Nanobody design against the molybdopterin converting factor small subunit

The target is the small subunit of molybdopterin converting factor.

Target sequence: MSVKVLIPTPLQKLTRDQAMLECHATSISELLDSLEEDCPGIKGRLCDESGQLRRFINFYVNNEDIRFLDGPQTPLQDGDEVSIIPAIAGG

Starting nanobody, numbered sequentially along the chain: QLQLVESGGGLVQAGGSLRLSCTASGSTDLMGWFRQGPGKEREFVASIVVIDGFTYYVDSVKGRFTISRDNAKNTLYLQMNSLKSEDTAVYYCAAVQEYYSGYSVHWGKGTRVTVSS

Here is the predicted structure of the unmutated complex.
């Protein structure tokens, strides 16, 4: 599945200054692996050491927070738009 | 168990406005509104992240609907302006509580909105 990934400004130095990437993935979990192959180091910013998504990073599929969906197993369809938004949480 | 109580639904003429409310019985980390129209699947409408106030909207409501929250009252709002017949639905409040190794999703019973032409 070909999806658009919107990259937040703080991570764009890992994506060659690109705010949007096109990736192939069938789930959010697979998308994280695809992003790491294209942009080494980015998964470490999005996941903790156990591979779980960091609580202060929000993922949206077509404007819906994946926590309302299936979390990391949320399926992706061709043409989906995934947004990665860091929270301003002080934690 | 976290309880979510919606109110504010009703019958309104196209072009009119309604304000929905949802009071949560405890703290939440993410709240949102979903709706289910006649013969349709439940769909996302808007969400707000509690700690920093980030909002997202489905494209069909951008510029017309505003999600907001009163932190002191644990109350979520949806201000719906310029209502259209296609906005007719049962509107559901949803909330996410995060804890150590996961999260839970909670749903209200819904409040009906009918937009007449």
């Amino acid at each position: 599945m070909s999806v658009k990934v919107l990259i937040p400004t703080p991570l764009q130095k890992l994506t060659r200054d690109q705010a949007m990437l096109e990736c192939h993935a069938t789930s959010i979990s697979e998308l994280l692996d695809s992003l790491e192959e294209d942009c080494p180091g980015i998964k470490g910013r999005l996941c903790d050491e156990s591979g779980q998504l960091r609580r202060f990073i929000n993922f949206y599929v077509n404007n819906e927070d994946i926590r309302f969906l299936d979390g990391p197993q949320t399926p992706l369809q061709d043409g989906d738009e995934v947004s990665i938004i860091p929270a301003i949480a002080g934690g | 168990q976290l309880q979510l109580v919606e109110s504010g639904g009703g019958l309104v003429q196209a072009g009119g406005s309604l304000r929905l409310s949802c009071t949560a019985s405890g703290s939440t980390d993410l709240m949102g509104w979903f709706r289910q129209g006649p013969g349709k699947e439940r769909e996302f409408v808007a969400s707000i992240v509690v700690i920093d106030g980030f909002t997202y909207y489905v494209d069909s409501v951008k510029g017309r609907f505003t999600i907001s929250r009163d932190n002191a009252k644990n109350t979520l709002y949806l201000q719906m302006n310029s209502l259209k017949s296609e906005d007719t639905a049962v509107y559901y409040c949803a909330a996410v509580q995060e804890y150590y190794s996961g999260y839970s999703v909670h749903w209200g019973k819904g409040t009906r909105v009918t937009v007449s032409s």

All structures and effects on binding here are computed, reflecting a model's assessment of the interface rather than any measurement.

1. What does F54R do in the binder's CDR2 loop, where Phe54 rests against target Ile85? Predicted binding is reduced, so the starting design stays. The model cannot place the mutant reliably, but a charged arginine is probably a poor partner for nonpolar isoleucine.

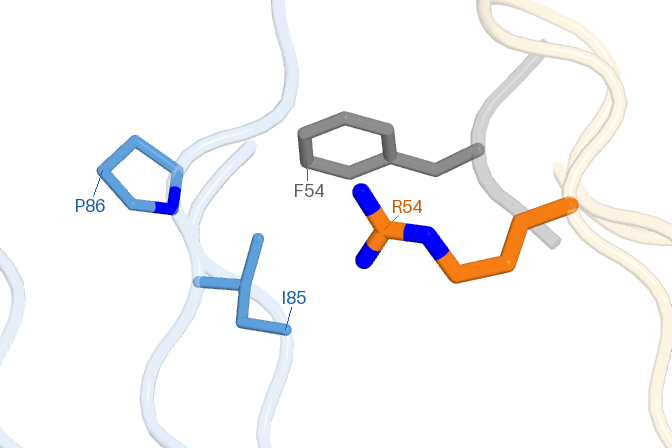
F54R beside target Ile85 and Pro86, with the old side chain gray, the new one orange and target residues blue. The close-ups each come from a single predicted structure, whose polar contacts are dashed; the text goes by what most predictions agree on, which may be fewer bonds.

2. Binder Val49, also in CDR2, only grazes target Asn58, Tyr60 and Arg67, so how does V49N fare? It reduces predicted binding and is dropped. No dependable binding position emerges. Valine may help shape the loop in a way that polar asparagine cannot.

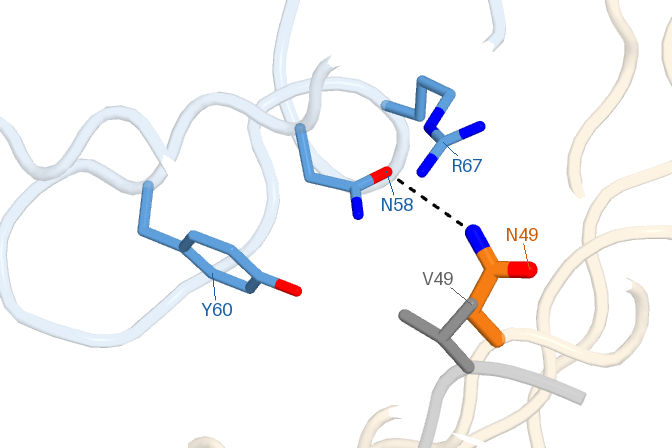
V49N with target Asn58, Tyr60 and Arg67.

3. What follows from E98D+Y100E+S101H in the binder's CDR3, where Glu98 forms a salt bridge with target Arg67, Tyr100 brushes target Arg55, and Ser101 has no steady partner? Predicted binding is greatly improved, making this the best design so far. Asp98 keeps the salt bridge and also lies against target Arg55, Glu100 makes no lasting contact, and His101 skims target Asp48, Ser50 and Gln52. Binder Phe44 loses its packing against target Asn63. The shorter acid may fit better between the arginines, although this design alone cannot assign the credit.

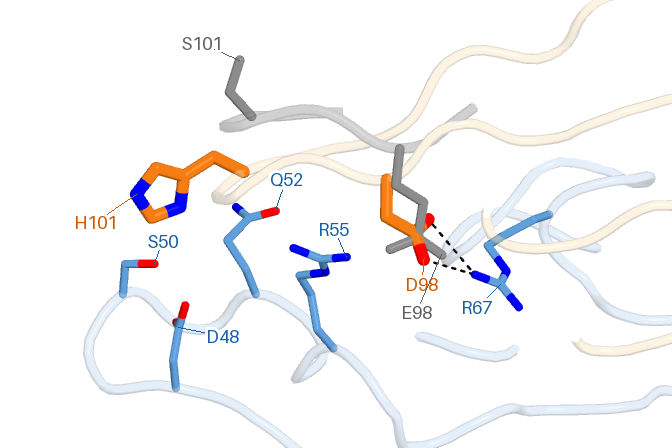
E98D and S101H with target Asp48, Ser50, Gln52, Arg55 and Arg67.

4. Binder Asp52 in CDR2 sits against target Ala87 and hydrogen-bonds to the backbone of target Ile88. What does D52N change? Predicted binding is improved, and the mutation is carried forward. Asn52 bonds to the Ala87 backbone instead, while binder Val105 gains contact with target Phe68 and binder Phe54 loses it with target Tyr60. A neutral amide, able to both donate and accept hydrogen bonds, plausibly suits this backbone better.

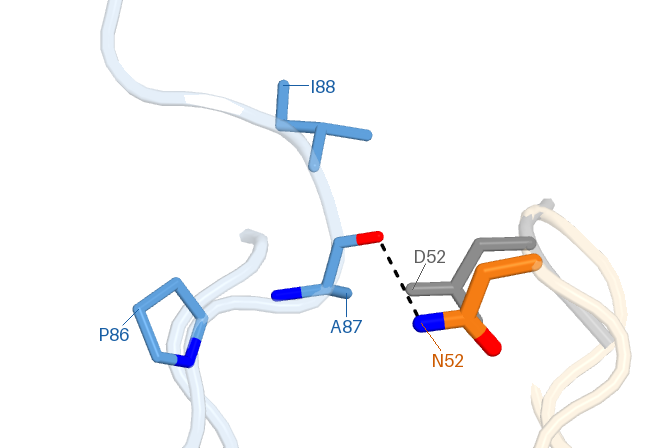
D52N beside target Pro86, Ala87 and Ile88.

5. How does V49D fare, with binder Val49 now lightly touching target Asn58, Tyr60 and Ala87? Predicted binding is greatly reduced, and valine stays. Asp49 only brushes target Arg67, and binder Asp29 loses a salt bridge with target Arg55. Both polar replacements do poorly, suggesting that a nonpolar residue here supports the surrounding loops.

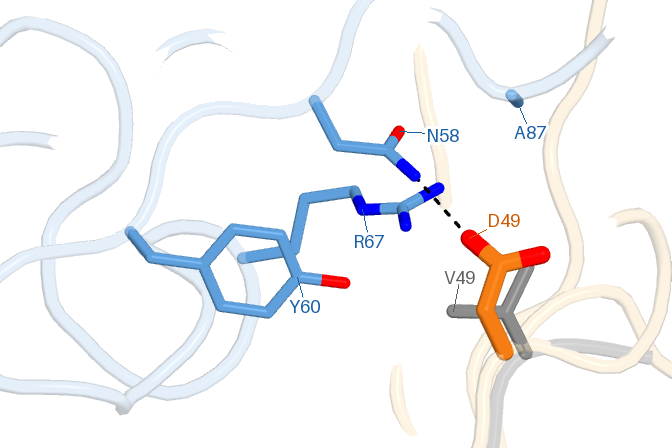
V49D with target Asn58, Tyr60, Arg67 and Ala87.

6. In CDR1, binder Leu30 nestles against target Asp65, Arg67 and Phe68. What is the effect of L30I? The swap sharply reduces predicted binding and is discarded. The model finds no convincing arrangement for the complex. Isoleucine matches leucine in size but branches nearer the backbone, so shape is the likely problem.

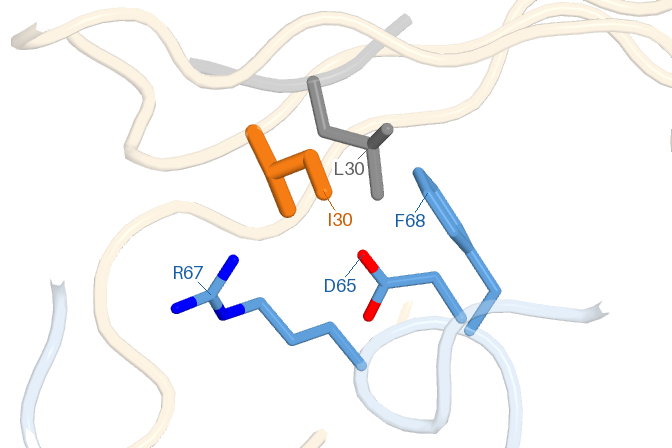
L30I beside target Asp65, Arg67 and Phe68.

7. What about L30V, at the same contact with target Asp65, Arg67 and Phe68? Again predicted binding is greatly reduced, so Leu30 remains. The binder's placement is uncertain. Valine shares isoleucine's early branch and is shorter, which supports the idea that this patch needs leucine's shape as well as its hydrophobicity.

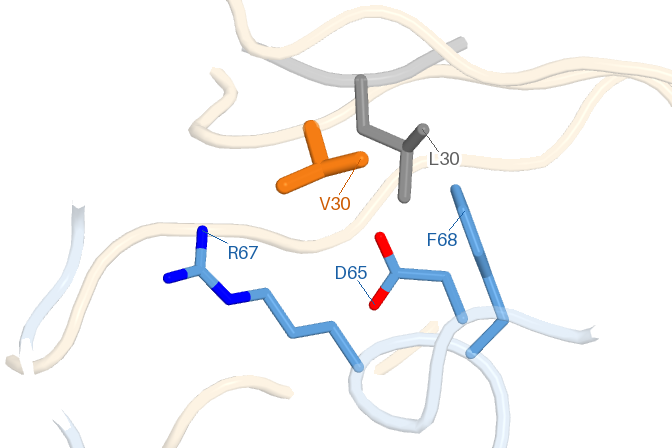
L30V beside target Asp65, Arg67 and Phe68.

8. Binder His101 in CDR3 makes only glancing contact with target Asp48 and Gln52, so what does H101K do? It greatly reduces predicted binding, and histidine is kept. No reliable complex is modelled, and the faint original contacts do not explain so large an effect.

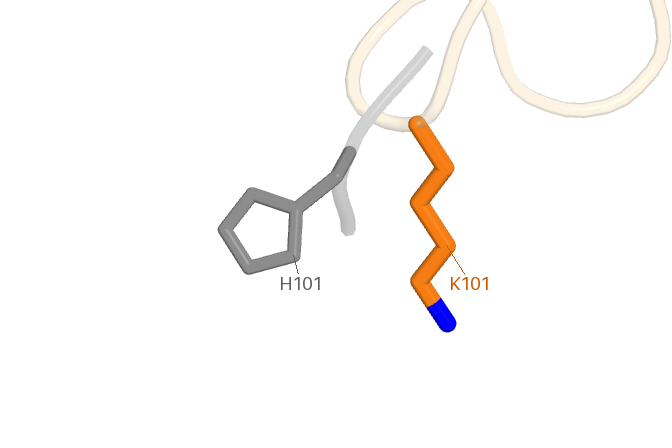
H101K, with the old binder laid onto the new pose and no target residue near enough to draw.

9. What happens with Y103I in CDR3, where binder Tyr103 lies against target Arg67 and hydrogen-bonds to the backbone of target Gly71? Predicted binding is strongly reduced, leaving tyrosine in place. The mutant has no clear docking position. Isoleucine lacks both a flat ring to set against arginine and a hydroxyl for the bond, and either loss could matter.

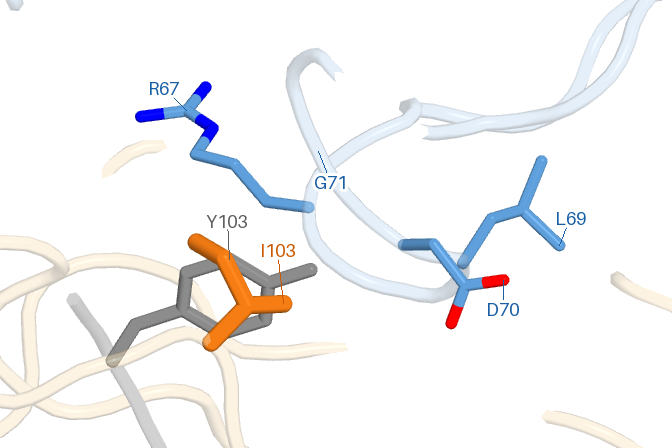
Y103I with target Arg67, Leu69, Asp70 and Gly71, the old binder laid onto the new pose.

10. Binder Asn52 hydrogen-bonds to the backbone of target Ala87, so how does N52Y compare? Its predicted binding is much reduced, and Asn52 stays. The model cannot settle on a bound arrangement. A bulky ring probably cannot reproduce the short amide's close approach to the target loop.

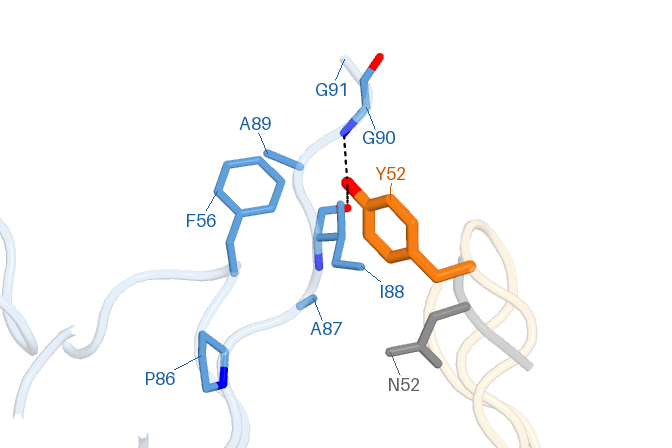
N52Y with target Phe56 and the stretch from Pro86 to Gly91.

11. Next door, binder Ile51 presses against target Phe56, Ala87 and Ile88. What does I51N bring? Predicted binding is greatly reduced, and the mutation is dropped. Asn51 merely skims target Ile88, Gly90 and Gly91. The likely cost is lost hydrophobic packing, which a polar amide does little to replace.

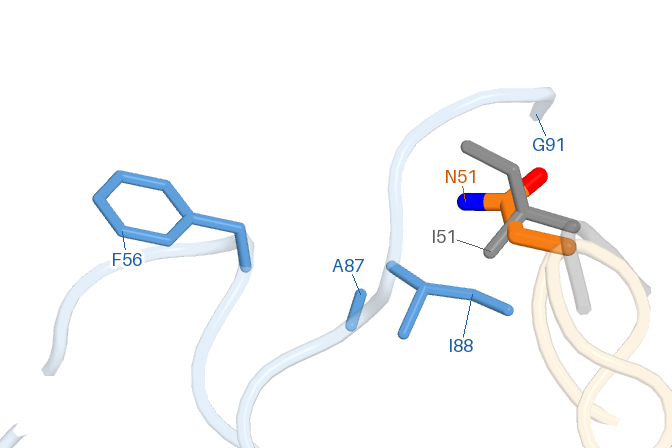
I51N with target Phe56, Ala87, Ile88 and Gly91.

12. How does A94L fare at the base of CDR3, where binder Ala94 meets target Phe68? It sharply reduces predicted binding, so alanine is retained. There is no trustworthy structure to inspect, but leucine may take up the space that the target's ring needs.

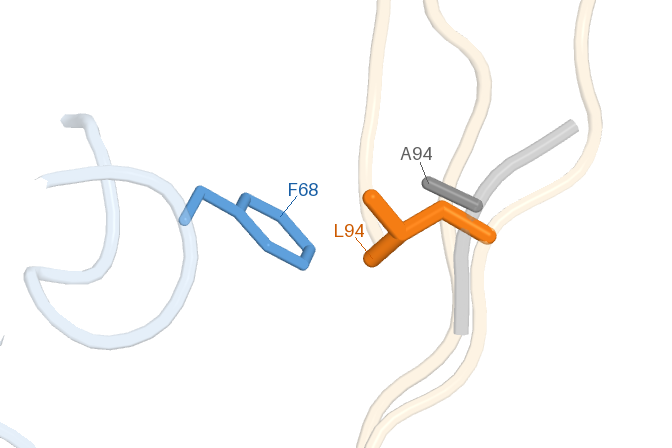
A94L beside target Phe68.

13. Binder Asp98 leans on target Arg55 and forms a salt bridge with target Arg67. What if D98E restores the starting residue? Predicted binding is greatly reduced, and Asp98 stays. The binder can no longer be placed with confidence. Since the charge is the same, this single reversal suggests that side-chain length matters and that Asp98 contributed to the gain in design 3.

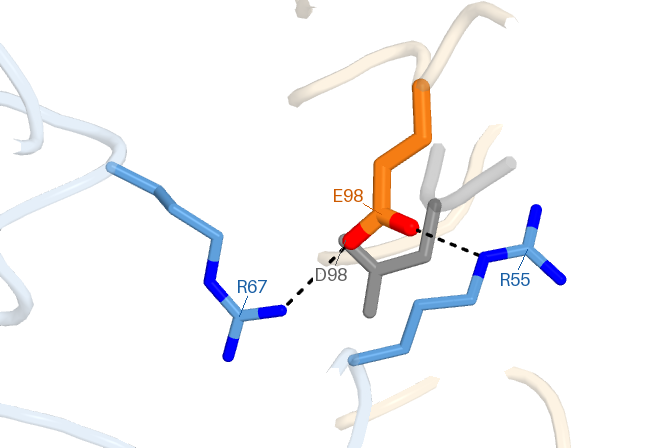
D98E with target Arg55 and Arg67.

14. Just past CDR2, binder Tyr56 rests on the target's strand residues Tyr60 and Ile85, so what does Y56W do? This design has greatly reduced predicted binding and is set aside. Its bound position is unresolved. Tryptophan's broad, rigid rings may fit poorly against these strands.

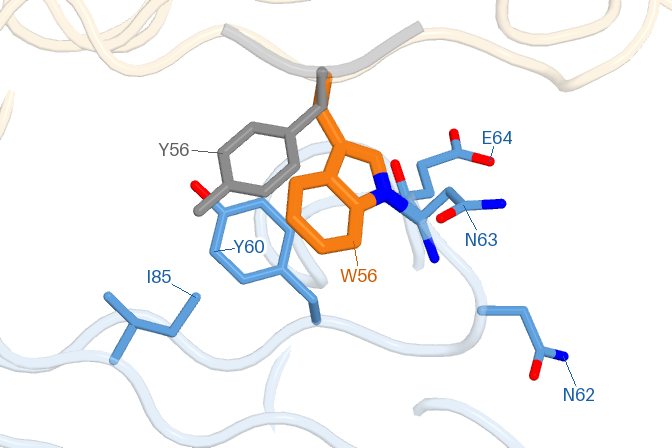
Y56W with target Tyr60, Asn62, Asn63, Glu64 and Ile85.

15. What does Y56R do at that same contact with target Tyr60 and Ile85? It improves predicted binding and joins the best design so far. Arg56 lies against target Tyr60 and Asn63. Binder Phe44 and Phe54 regain contact with target Asn63 and Tyr60 respectively, and the backbone of binder Tyr57 hydrogen-bonds to Asn63. Being flexible and polar-tipped, arginine may suit this mixed aromatic and polar surface and let its neighbors settle closer.

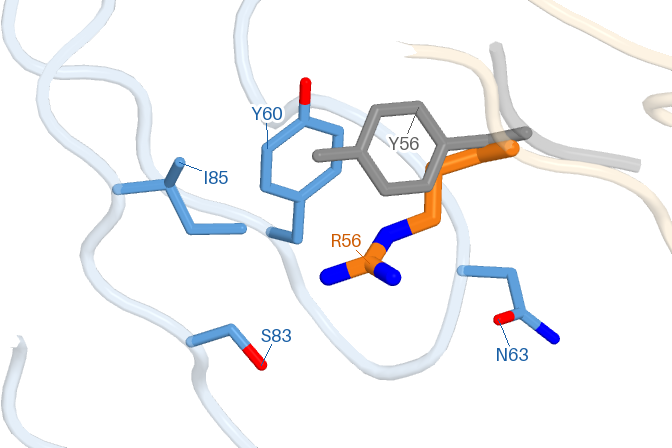
Y56R with target Tyr60, Asn63, Ser83 and Ile85.

16. What comes of F54R+R56Y+D98Y, given that binder Phe54 touches target Tyr60 and Ile85, Arg56 touches target Tyr60 and Asn63, and Asp98 engages target Arg55 and Arg67? Predicted binding is greatly reduced, and none of the mutations is kept. No credible complex emerges. The design repeats an unfavorable mutation, undoes a favorable one and removes a salt-bridging acid, so each could contribute, but their shares cannot be separated.

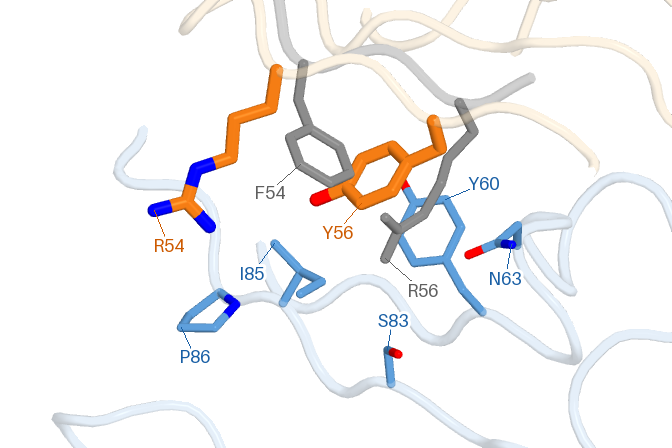
R56Y and F54R with target Tyr60, Asn63, Ser83, Ile85 and Pro86.

17. With Arg56 now in the binder, how does D98E affect the contact that Asp98 makes with target Arg55 and Arg67? Predicted binding is reduced, though less steeply than in design 13, and aspartate remains. Glu98 forms salt bridges with both arginines, so the contacts alone do not explain the loss. The longer, more flexible side chain may simply fit less well.

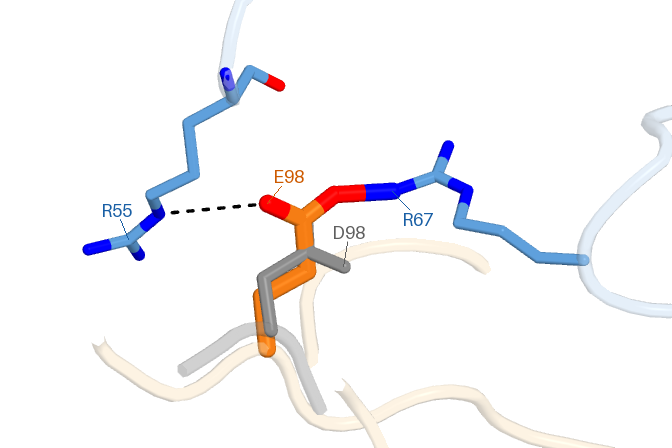
D98E beside target Arg55 and Arg67.

18. What is the result of A94F, where binder Ala94 touches target Phe68? The mutation greatly reduces predicted binding and is not kept. The model gives no dependable placement. As with leucine, crowding is the likely cause, outweighing any benefit from pairing aromatic rings.

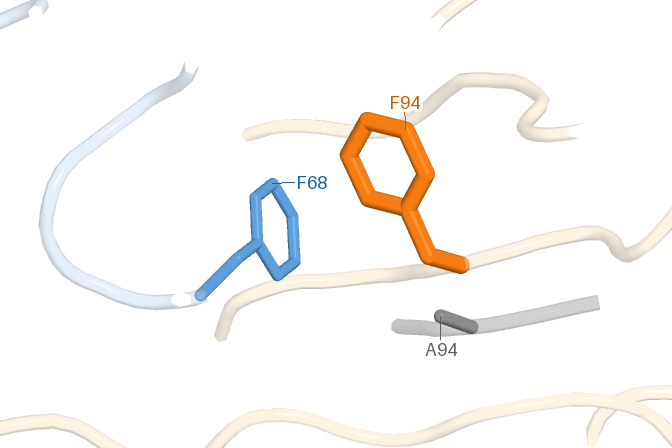
A94F beside target Phe68.

19. Binder Tyr103 still contacts target Arg67 and the backbone of target Gly71, so how does Y103R fare? Predicted binding is strongly reduced, and tyrosine stays. Arg103 only grazes Arg67, binder Asp98 loses its salt bridge to that residue, and binder Tyr57 loses its backbone bond to target Asn63. Repulsion between the arginines may unsettle the wider interface, while the result with isoleucine suggests that losing tyrosine is costly in itself.

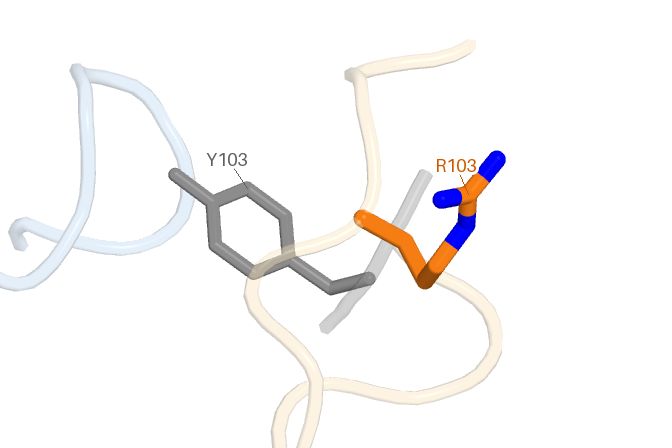
Y103R, with the old binder laid onto the new pose and no target residue near enough to draw.

The best design overall is design 15, which carries D52N+Y56R+E98D+Y100E+S101H. Its predicted binding is greatly improved over the start, and its interface is modelled with confidence.

Final sequence: QLQLVESGGGLVQAGGSLRLSCTASGSTDLMGWFRQGPGKEREFVASIVVINGFTRYVDSVKGRFTISRDNAKNTLYLQMNSLKSEDTAVYYCAAVQDYEHGYSVHWGKGTRVTVSS

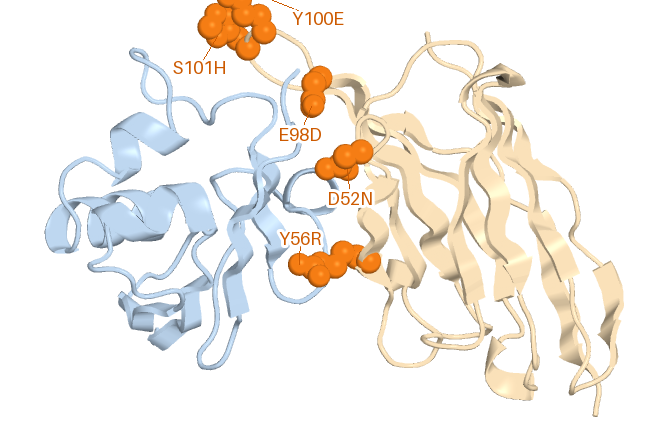
The whole final complex, with the target pale blue, the binder pale orange and side chains that differ from the start as orange spheres.

The predictions favor a binder that fits closely around the target's helical Arg67 and Phe68. Binder Leu30, Phe34, Ala94, Val96 and Val105 surround Phe68, with leucine preferred at 30 and a small side chain at 94. Target Arg67 is best served by a short acid at binder position 98 and tyrosine at 103, while binder Asp29 pairs with target Arg55.

Along target Tyr60, Asn63 and Ile85, the favored binder residues are phenylalanine at 54 and arginine at 56, supported by Phe44 and the Tyr57 backbone. The target loop at Ala87 and Ile88 is best matched by a hydrophobic side chain at binder position 51 and a small neutral amide at 52.

In the binder, the predictions argue against polar residues at 49 and 51, early branching at 30, bulk at 52 and 94, tryptophan at 56, arginine at 54 or 103, and lysine at 101. Even swaps as mild as leucine to isoleucine or aspartate to glutamate can greatly reduce predicted binding, so shape and length deserve as much attention as charge and polarity.